# Redesigning an antibody Fv against a Kribbella oxidase family protein

The surface this antibody covers is a set of strands flanked by loops and short helices, where acidic side chains mix with leucines and prolines. It belongs to a pyridoxamine 5'-phosphate oxidase family protein from Kribbella qitaiheensis. Nothing here has been assayed, and all structures and effects on binding are model predictions.

Target sequence: MRPRSPEVRKQDVLKRLDEDVDAWVSTSSADGTPYLMPLSFLWDGETLLFSTAASNPTSLNLQSNGLAHVALDHTRDVVIFSATAETLHVDDLPPGAADTFALKTGFDPRRATALYLYFRLTPTTLQSWQEANELPGRTLMKNNTWLV

Starting Fv: VH: QVQLQQSDAELVKPGASVKISCKASGYSENFPSMHWAKQKPEQGLEWIGYISSYYDYDKYNEKFKGKATLTADKSSSTAYMQLNSLTSEDSAVYFCKRRNHDHWGQGTTLTVSS VL: DIQMTQSPASLSVSVGETVTITCRASENIQNLLAWYQQKQGKSPQLLVYAMGQLFDGVPSRFSGSGSGTQYSLKINSLQSEDFGSYYCQHTLSAPRTFGGGTRLEIK

Backbone model:
Amino acid sequence: MRPRSPEVRKQDVLKRLDEDVDAWVSTSSADGTPYLMPLSFLWDGETLLFSTAASNPTSLNLQSNGLAHVALDHTRDVVIFSATAETLHVDDLPPGAADTFALKTGFDPRRATALYLYFRLTPTTLQSWQEANELPGRTLMKNNTWLV
Amino acid sequence: QVQLQQSDAELVKPGASVKISCKASGYSENFPSMHWAKQKPEQGLEWIGYISSYYDYDKYNEKFKGKATLTADKSSSTAYMQLNSLTSEDSAVYFCKRRNHDHWGQGTTLTVSS
Amino acid sequence: DIQMTQSPASLSVSVGETVTITCRASENIQNLLAWYQQKQGKSPQLLVYAMGQLFDGVPSRFSGSGSGTQYSLKINSLQSEDFGSYYCQHTLSAPRTFGGGTRLEIK
């Protein structure tokens, strides 16, 4: 099977960001302790919006350093990227953004009993590949800039 | 290295306007939300407001509506605060700050003298 | 607006003592409280966020506690570099108001 062109891989990544509901989010504490959690997200064409309880380790880690590594599902159809995060309260969002998140993800953080925060993740370095023959050229984004 | 660099100190007359800048550099992305605070000599900190250049959205402390106008230029990663109709009560150090903790600008001293 | 009442306004203490600074919010701020230290002529620096989380590089002699409307910053075994001003700030909603500050001075 011939490897996908970088342009095809980018389109496949954008399609998954639009369609997937959940992703694995890796964060770390100040002392480097890793934490991995699946979270629902909304892709808006440039960034991913996530939400979790303010007291959860993901939230505390992102509030501390704003650093994440994200993996979409399927370890044989790999999409992984580093990201920087901005911590947002619901009143930091423009009108309608929280409704759009709730509609896409099927979960409305505003209705939770615990306080939830939102996190806007901006991808910085992104890689995508399916088989070992796609390892060359797997980097599709550097410094928040698509290479294709 | 992440940095917020504010414009130089200003000495202005009452009734004038001033525009203070805050340039972000060293970030791997260029979507800074920026908060602003005021500190008069020997007084505490006051939160002025914030602006999101990504969402094109802002919020103000009611006390500063009409006094301060927050803008941002996403392409230059620079946030601005304009202060209008200056009086001696506006003499202070003004700080910009990113929300993701401990990234404060160095402060801009504004002196309004009669 | 949520008002933040910070006390004491000033405090004279000796190196090695334990200090507690308090901050009361007019409404429940759900642990979204930060503490800052400010040296004269410098920008504030974050010590604690989310009520009890120490920011990276902050010595463990600092600790935050509280819930609801009552919060505290504690400094155990005070060091000479800890003198300066301290501020709380809630981060729940706009305006993100600061407490009035506490000046910590050498006795």
């Amino acid at each position: 099977m011939r490897p996908r062109s970088p342009e095809v891989r980018k389109q496949d990544v954008l399609k998954r960001l639009d369609e997937d509901v959940d992703a694995w989010v890796s964060t770390s504490s100040a002392d480097g302790t890793p934490y991995l959690m699946p979270l629902s997200f909304l892709w808006d064409g440039e960034t991913l919006l996530f939400s979790t309880a303010a007291s959860n380790p993901t939230s505390l880690n992102l509030q501390s350093n704003g650093l994440a590594h994200v993996a979409l599902d399927h370890t044989r159809d790999v999409v992984i990227f580093s990201a920087t995060a901005e911590t947002l309260h619901v009143d930091d969002l423009p009108p309608g953004a929280a409704d759009t998140f709730a509609l896409k993800t099927g979960f409305d953080p505003r209705r939770a009993t615990a306080l939830y925060l939102y996190f806007r993740l901006t991808p910085t370095t992104l890689q995508s590949w399916q088989e070992a023959n796609e390892l060359p050229g797997r980097t599709l984004m550097k410094n928040n800039t698509w290479l294709v | 290295q992440v940095q917020l660099q504010q414009s130089d100190a200003e000495l202005v007359k009452p009734g004038a306007s001033v525009k203070i800048s805050c340039k972000a550099s060293g970030y791997s992305e260029n979507f800074p939300s920026m908060h602003w605070a005021k500190q008069k000599p020997e007084q505490g900190l006051e939160w002025i407001g914030y602006i999101s250049s990504y969402y094109d959205y802002d919020k103000y402390n009611e006390k500063f509506k009409g006094k301060a106008t927050l803008t941002a230029d996403k392409s230059s990663s620079t946030a601005y605060m304009q202060l209008n109709s200056l009086t001696s009560e506006d003499s202070a150090v003004y700080f910009c700050k990113r929300r993701n903790h401990d990234h404060w600008g160095q402060g801009t001293t504004l002196t309004v003298s009669s | 607006d949520i008002q933040m009442t910070q006390s004491p306004a000033s405090l004279s203490v000796s190196v090695g003592e334990t200090v507690t600074i308090t901050c009361r919010a007019s409404e429940n701020i759900q642990n979204l409280l930060a503490w800052y230290q400010q040296k004269q002529g410098k920008s504030p620096q974050l010590l604690v966020y989310a009520m009890g989380q120490l920011f990276d590089g902050v010595p463990s002699r600092f600790s935050g506690s509280g819930s609801g409307t009552q919060y505290s910053l504690k400094i155990n075994s005070l060091q000479s570099e800890d003198f300066g001003s301290y501020y709380c700030q809630h981060t729940l909603s706009a305006p993100r108001t600061f407490g009035g500050g506490t000046r910590l001075e050498i006795k």

Numbering runs sequentially along each chain. Each variant is built on and compared with the best design so far, called the reference, which is initially the starting Fv.

## 1. Heavy-chain 99 and light-chain 49

Replacing heavy-chain arginine 99 to phenylalanine in CDR-H3 and light-chain tyrosine 49 to histidine in the framework leaves predicted binding about level, so the reference stays.

Arg99 hydrogen-bonds to the target's Thr87 backbone and forms a salt bridge with its Asp92, whereas phenylalanine only grazes Thr87. His49 keeps the tyrosine's packing on target Gln63 and Ser64 but lets go of Leu60. Light-chain Met51 now reaches target Leu60 and Ala54, which may offset the losses.

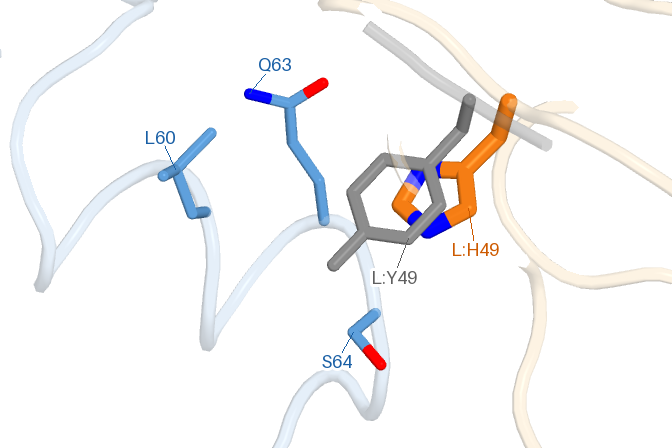
Light-chain tyrosine 49 to histidine beside target Leu60, Gln63 and Ser64, with the old side chain gray, the new one orange and target residues blue. Each close-up shows one of several predicted models, with close polar atoms joined by dashes; the description keeps to bonds found in a majority of the models.

## 2. Heavy-chain 33 and 50

Heavy-chain serine 33 to lysine (CDR-H1) with tyrosine 50 to histidine (CDR-H2) gives a much poorer predicted binder.

Lys33 rests against target Glu86 without the serine's hydrogen bond. Tyr50 packs on target Asp92 and hydrogen-bonds to both its side chain and backbone, while the shorter histidine makes no lasting contact. Losing that grip is a plausible cause, though the replacements are not tested separately.

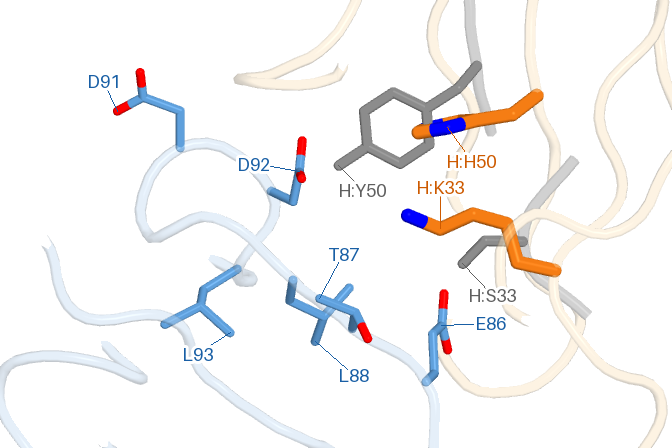
Heavy-chain serine 33 to lysine and tyrosine 50 to histidine, with target Glu86, Leu88, Asp91 and Asp92.

## 3. Heavy-chain 33 and light-chain 93

This variant combines heavy-chain serine 33 to phenylalanine with light-chain serine 93 to aspartate (CDR-L3), and is expected to be a far weaker binder.

Phe33 packs on target Glu86 and Leu88, but its ring cannot replace the hydrogen bond to Glu86. Light-chain Ser93 only brushes target Asp91, and aspartate puts a like charge beside it. Heavy-chain Tyr54 also loses target Asp44. Both replacements look poorly matched to acidic neighbours.

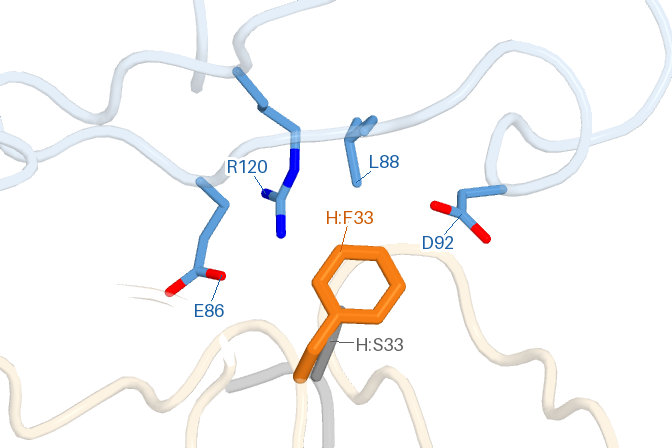
Heavy-chain serine 33 to phenylalanine, with target Glu86, Leu88, Asp92 and Arg120.

## 4. Heavy-chain 31 and 52

Heavy-chain phenylalanine 31 to histidine (CDR-H1) and serine 52 to aspartate (CDR-H2) are together expected to help, and both enter the reference.

Ser52 has no steady partner, whereas Asp52 forms a salt bridge with target Arg120, a positive charge on a largely acidic face. Position 31 stays peripheral, with histidine skimming target Glu46, Thr122 and Asn144 as well as Arg120. Heavy-chain Arg98 also pairs with target Glu86. The new salt bridges probably outweigh the hydrogen bonds that heavy-chain Tyr50 and Tyr54 lose to the target's Asp92 backbone and Thr47.

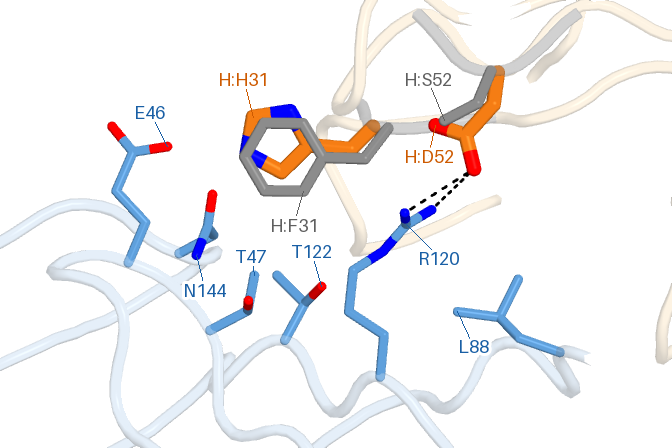
Heavy-chain phenylalanine 31 to histidine and serine 52 to aspartate, with target Glu46, Arg120, Thr122 and Asn144.

## 5. Heavy-chain 54 and 55

With heavy-chain tyrosine 54 to arginine and tyrosine 55 to valine, both in CDR-H2, the variant is far inferior by the score.

Tyr54 hydrogen-bonds to target Asp44 and lies against it, Glu46, Thr47 and Arg120; arginine trades all this for Thr122. Tyr55 covers target Leu88, Leu93, Pro94 and Arg120, of which the small valine keeps only Arg120. The broad rings seem to supply packing that these substitutes cannot.

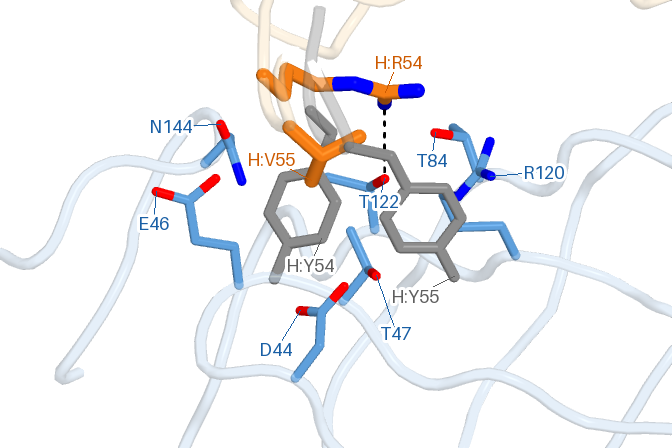
Heavy-chain tyrosine 54 to arginine and tyrosine 55 to valine near target Asp44, Glu46, Arg120 and Thr122, with the old binder laid onto the new pose.

## 6. Heavy-chain 55 and light-chain 93

Heavy-chain tyrosine 55 to methionine plus light-chain serine 93 to histidine is expected to hurt.

Although hydrophobic, the flexible methionine does not settle on the patch the tyrosine covers. Heavy-chain Tyr50 and Tyr54 also lose hydrogen bonds to target Asp92 and Asp44, respectively. Light-chain His93 gains packing on target His89, apparently too little to compensate. Shape may matter as much as hydrophobicity at position 55.

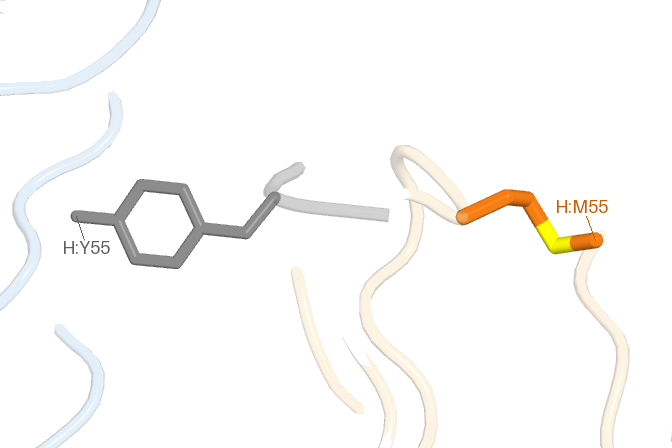
Heavy-chain tyrosine 55 to methionine, with the old binder laid onto the new pose and no target residue near enough to draw.

## 7. Heavy-chain 30 and 54

Pairing heavy-chain asparagine 30 to threonine (CDR-H1) with tyrosine 54 to arginine yields a much weaker predicted binder.

Asn30 hydrogen-bonds to and packs on target Asn144, which threonine hardly reaches. Arg54 forms a salt bridge with target Glu46 and keeps Thr47, but loses Asp44 and brings positive charge close to Arg120. The salt bridge seems a poor exchange for the tyrosine's wider contact.

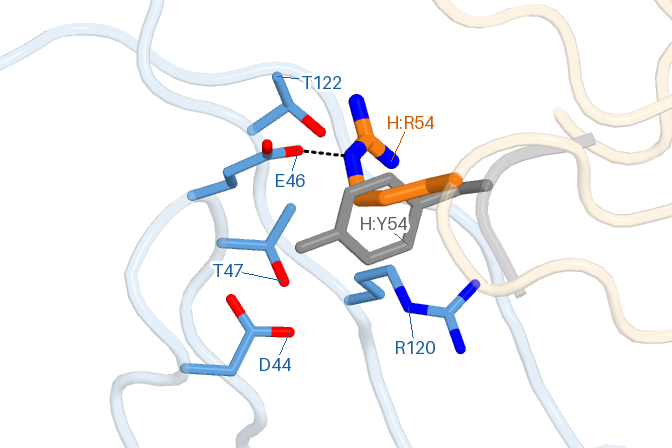
Heavy-chain tyrosine 54 to arginine, with target Asp44, Glu46, Thr47 and Arg120.

## 8. Heavy-chain 55 and light-chain 32

Heavy-chain tyrosine 55 to arginine and light-chain leucine 32 to glycine (CDR-L1) are expected to hurt badly.

Arg55 pairs with target Asp44 and still touches Pro94, but abandons Leu88 and Leu93 and sits near the like charge of Arg120. Glycine has no side chain to continue light-chain Leu32's packing on target Leu115. Both replacements remove hydrophobic contact, and either could account for the decline.

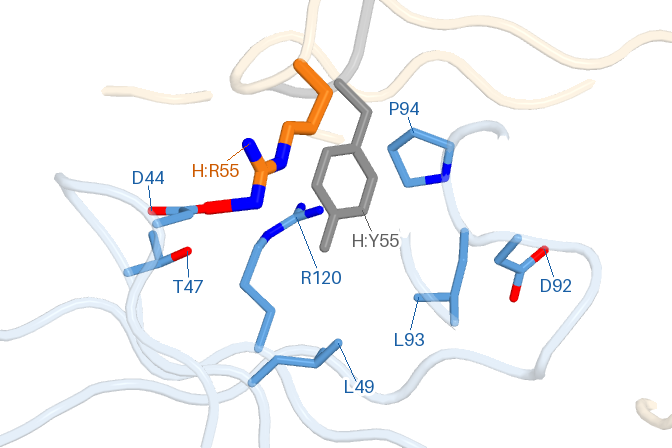
Heavy-chain tyrosine 55 to arginine, with target Asp44, Leu93, Pro94 and Arg120.

## 9. Heavy-chain 33 and 99

Heavy-chain serine 33 to lysine with arginine 99 to leucine is superior by the score and becomes the reference.

Lys33 gives up the serine's hydrogen bond, but packs along target Glu86 and Leu88 and forms a salt bridge with Asp92. Leu99 has no stable contact, so the lysine effectively inherits Arg99's partners, Leu88 and Asp92. Heavy-chain Asn100 shifts toward target Gln63, and His101 gains Gly66.

Variant 2 has the same lysine without this salt bridge. Its value may depend on keeping Tyr50, removing the potentially competing Arg99, or the replacements adopted in variant 4.

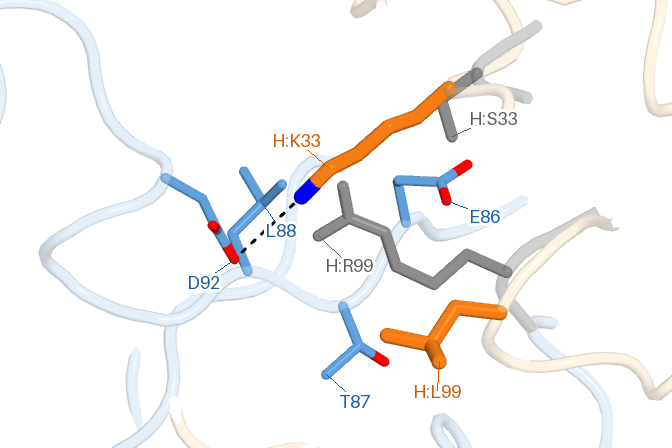
Heavy-chain serine 33 to lysine and arginine 99 to leucine, with target Glu86, Thr87, Leu88 and Asp92.

## 10. Heavy-chain 54 and light-chain 92

A variant carrying heavy-chain tyrosine 54 to arginine and light-chain leucine 92 to asparagine (CDR-L3) is a far poorer predicted binder.

Arg54 pairs with target Glu46, touches Thr47 and hydrogen-bonds to Thr122, but leaves Asp44 and Arg120. The salt bridge from heavy-chain Asp52 to target Arg120 disappears, and heavy-chain Lys33 switches its own from target Asp92 to Glu86. Light-chain Asn92 exchanges packing on target His89 for a hydrogen bond through its own backbone. Arg54 recurs in large declines with different companions, making it the likelier cause.

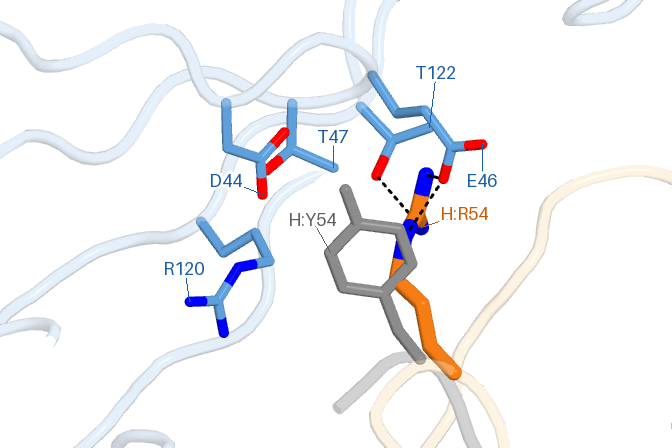
Heavy-chain tyrosine 54 to arginine, with target Asp44, Glu46, Arg120 and Thr122.

## 11. Light-chain 30 and 55

Light-chain glutamine 30 to phenylalanine (CDR-L1) with phenylalanine 55 to glutamate (CDR-L2) is markedly inferior by the score.

Phe30 packs on target Leu115 as the glutamine does, and position 55 loses only a glancing contact with target Ser64. These local changes explain little. However, heavy-chain Arg98, Asn100 and His101 lose target Glu86, Gln63 and Gly66, respectively, so light-chain Phe55 may help hold CDR-H3 in place.

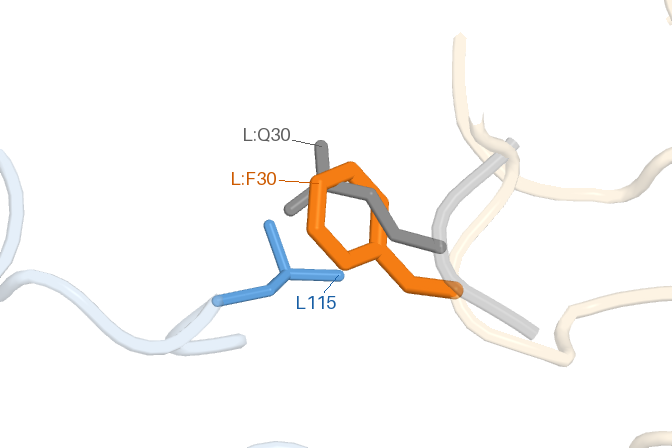
Light-chain glutamine 30 to phenylalanine beside target Leu115.

## 12. Heavy-chain 100 and light-chain 96

Heavy-chain asparagine 100 to lysine (CDR-H3) and light-chain arginine 96 to asparagine (CDR-L3) are expected to make a weaker binder.

Asn100 packs on target Gln63, whereas lysine only skims Gln63 and Thr87. The short, neutral Asn96 cannot keep the arginine's salt bridge with target Asp92, and heavy-chain Lys33 loses its bridge there too. Heavy-chain Lys59 takes up that charge, but apparently does not make good the loss.

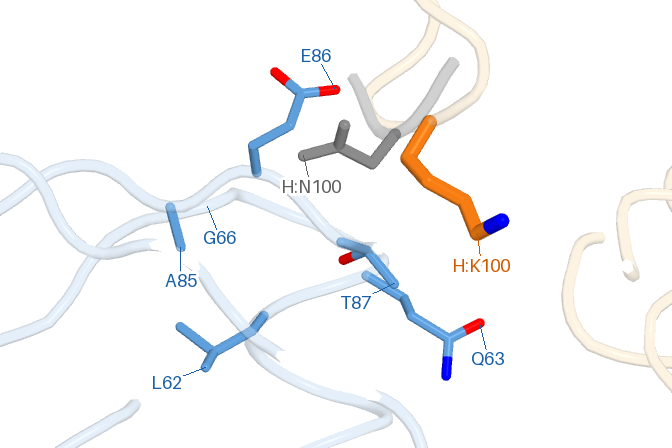
Heavy-chain asparagine 100 to lysine, with target Gln63, Glu86 and Thr87.

## 13. Heavy-chain 30 and 100

Heavy-chain asparagine 30 to proline together with asparagine 100 to tyrosine gives a better predicted binder, and both are carried forward.

In the reference, Asn30 packs on target Thr122; proline adds Asn144 and may stiffen CDR-H1. The larger Tyr100 keeps target Gln63 and extends to Thr87. Heavy-chain Lys33 also gains a hydrogen bond from its backbone to target Glu86. Fuller packing is a reasonable explanation, though neither replacement can be credited alone.

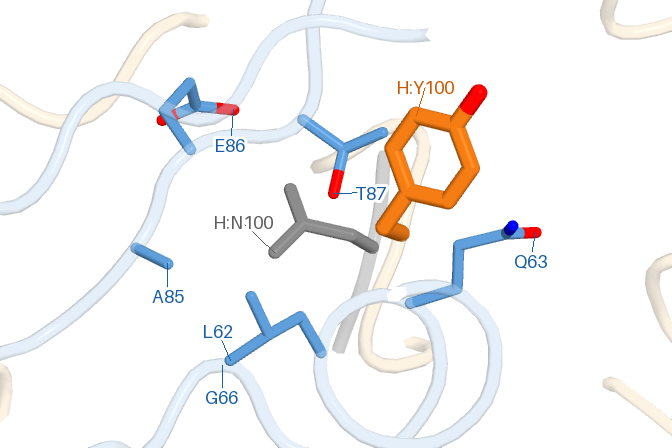
Heavy-chain asparagine 100 to tyrosine, with target Gln63, Gly66 and Thr87.

## 14. Heavy-chain 55 and light-chain 49

With heavy-chain tyrosine 55 to histidine and light-chain tyrosine 49 to tryptophan, the variant is far inferior by the score.

The complex cannot be modelled reliably, so the new contacts are unknown. Histidine may cover target Leu88, Leu93 and Pro94 less well than tyrosine, and tryptophan may be too bulky beside target Leu60, Gln63 and Ser64. Both ideas are conjecture.

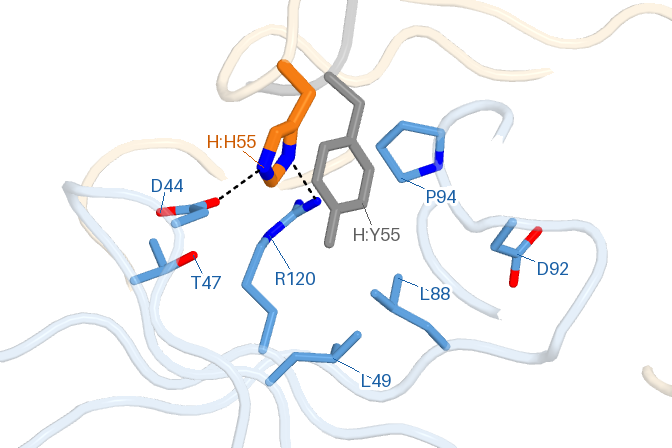
Heavy-chain tyrosine 55 to histidine, with target Leu88, Asp92, Pro94 and Arg120.

## 15. Heavy-chain 32 and 52

Heavy-chain proline 32 to arginine (CDR-H1) plus aspartate 52 to glutamine is expected to be a much weaker binder.

Pro32 scarcely meets target Glu86, while arginine packs on it and hydrogen-bonds to the Ala85 backbone. Neutral Gln52 swaps the salt bridge with target Arg120 for a hydrogen bond to the Asp92 backbone. Heavy-chain Arg98 loses its bridge to target Glu86, and Pro30 loses its packing. The new hydrogen bonds seem insufficient to cover these losses.

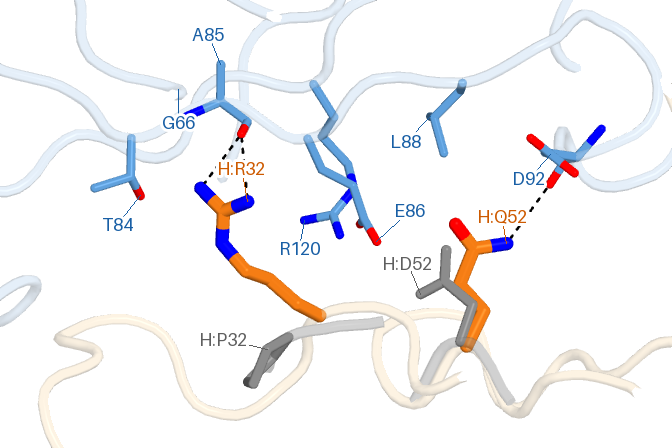
Heavy-chain proline 32 to arginine and aspartate 52 to glutamine, with target Ala85, Glu86, Asp92 and Arg120.

## The resulting design and what the predictions favor

Variant 13 is the best overall, a far better predicted binder than the start, with a confidently modelled interface. Its replacements are all in the heavy chain: Pro30, His31, Lys33, Asp52, Leu99 and Tyr100.

Final Fv: VH: QVQLQQSDAELVKPGASVKISCKASGYSEPHPKMHWAKQKPEQGLEWIGYIDSYYDYDKYNEKFKGKATLTADKSSSTAYMQLNSLTSEDSAVYFCKRLYHDHWGQGTTLTVSS VL: DIQMTQSPASLSVSVGETVTITCRASENIQNLLAWYQQKQGKSPQLLVYAMGQLFDGVPSRFSGSGSGTQYSLKINSLQSEDFGSYYCQHTLSAPRTFGGGTRLEIK

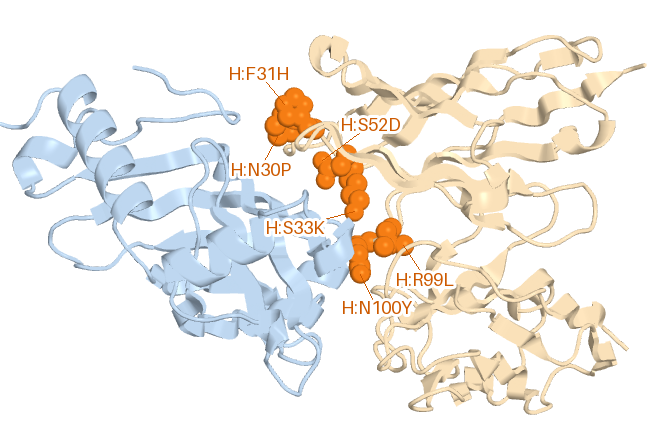
The final complex, with the target pale blue, the binder pale orange and side chains that differ from the start as orange spheres.

The predictions favor an aromatic CDR-H2, with heavy-chain Tyr50 on target Asp92, Tyr54 against Asp44, Glu46 and Thr47, and Tyr55 over Leu88, Leu93 and Pro94. Every variant that replaces one of these tyrosines fares worse, although each also carries a second replacement.

Around them, the models prefer matched charges. Heavy-chain Lys33 and light-chain Arg96 meet target Asp92, heavy-chain Arg98 meets Glu86, and heavy-chain Asp52 meets Arg120. At the edges, they favor packing from heavy-chain Pro30 on target Thr122 and Asn144, heavy-chain Tyr100 on Gln63 and Thr87, and light-chain Leu32 on Leu115. Heavy-chain position 99 appears not to need a contact of its own.

The predictions argue against arginine at heavy-chain 54 or 55, even when it finds a salt bridge, and against smaller or more flexible side chains at heavy-chain 55. More tentatively, they disfavor acidic residues at light-chain 93, beside target Asp91, and at light-chain 55.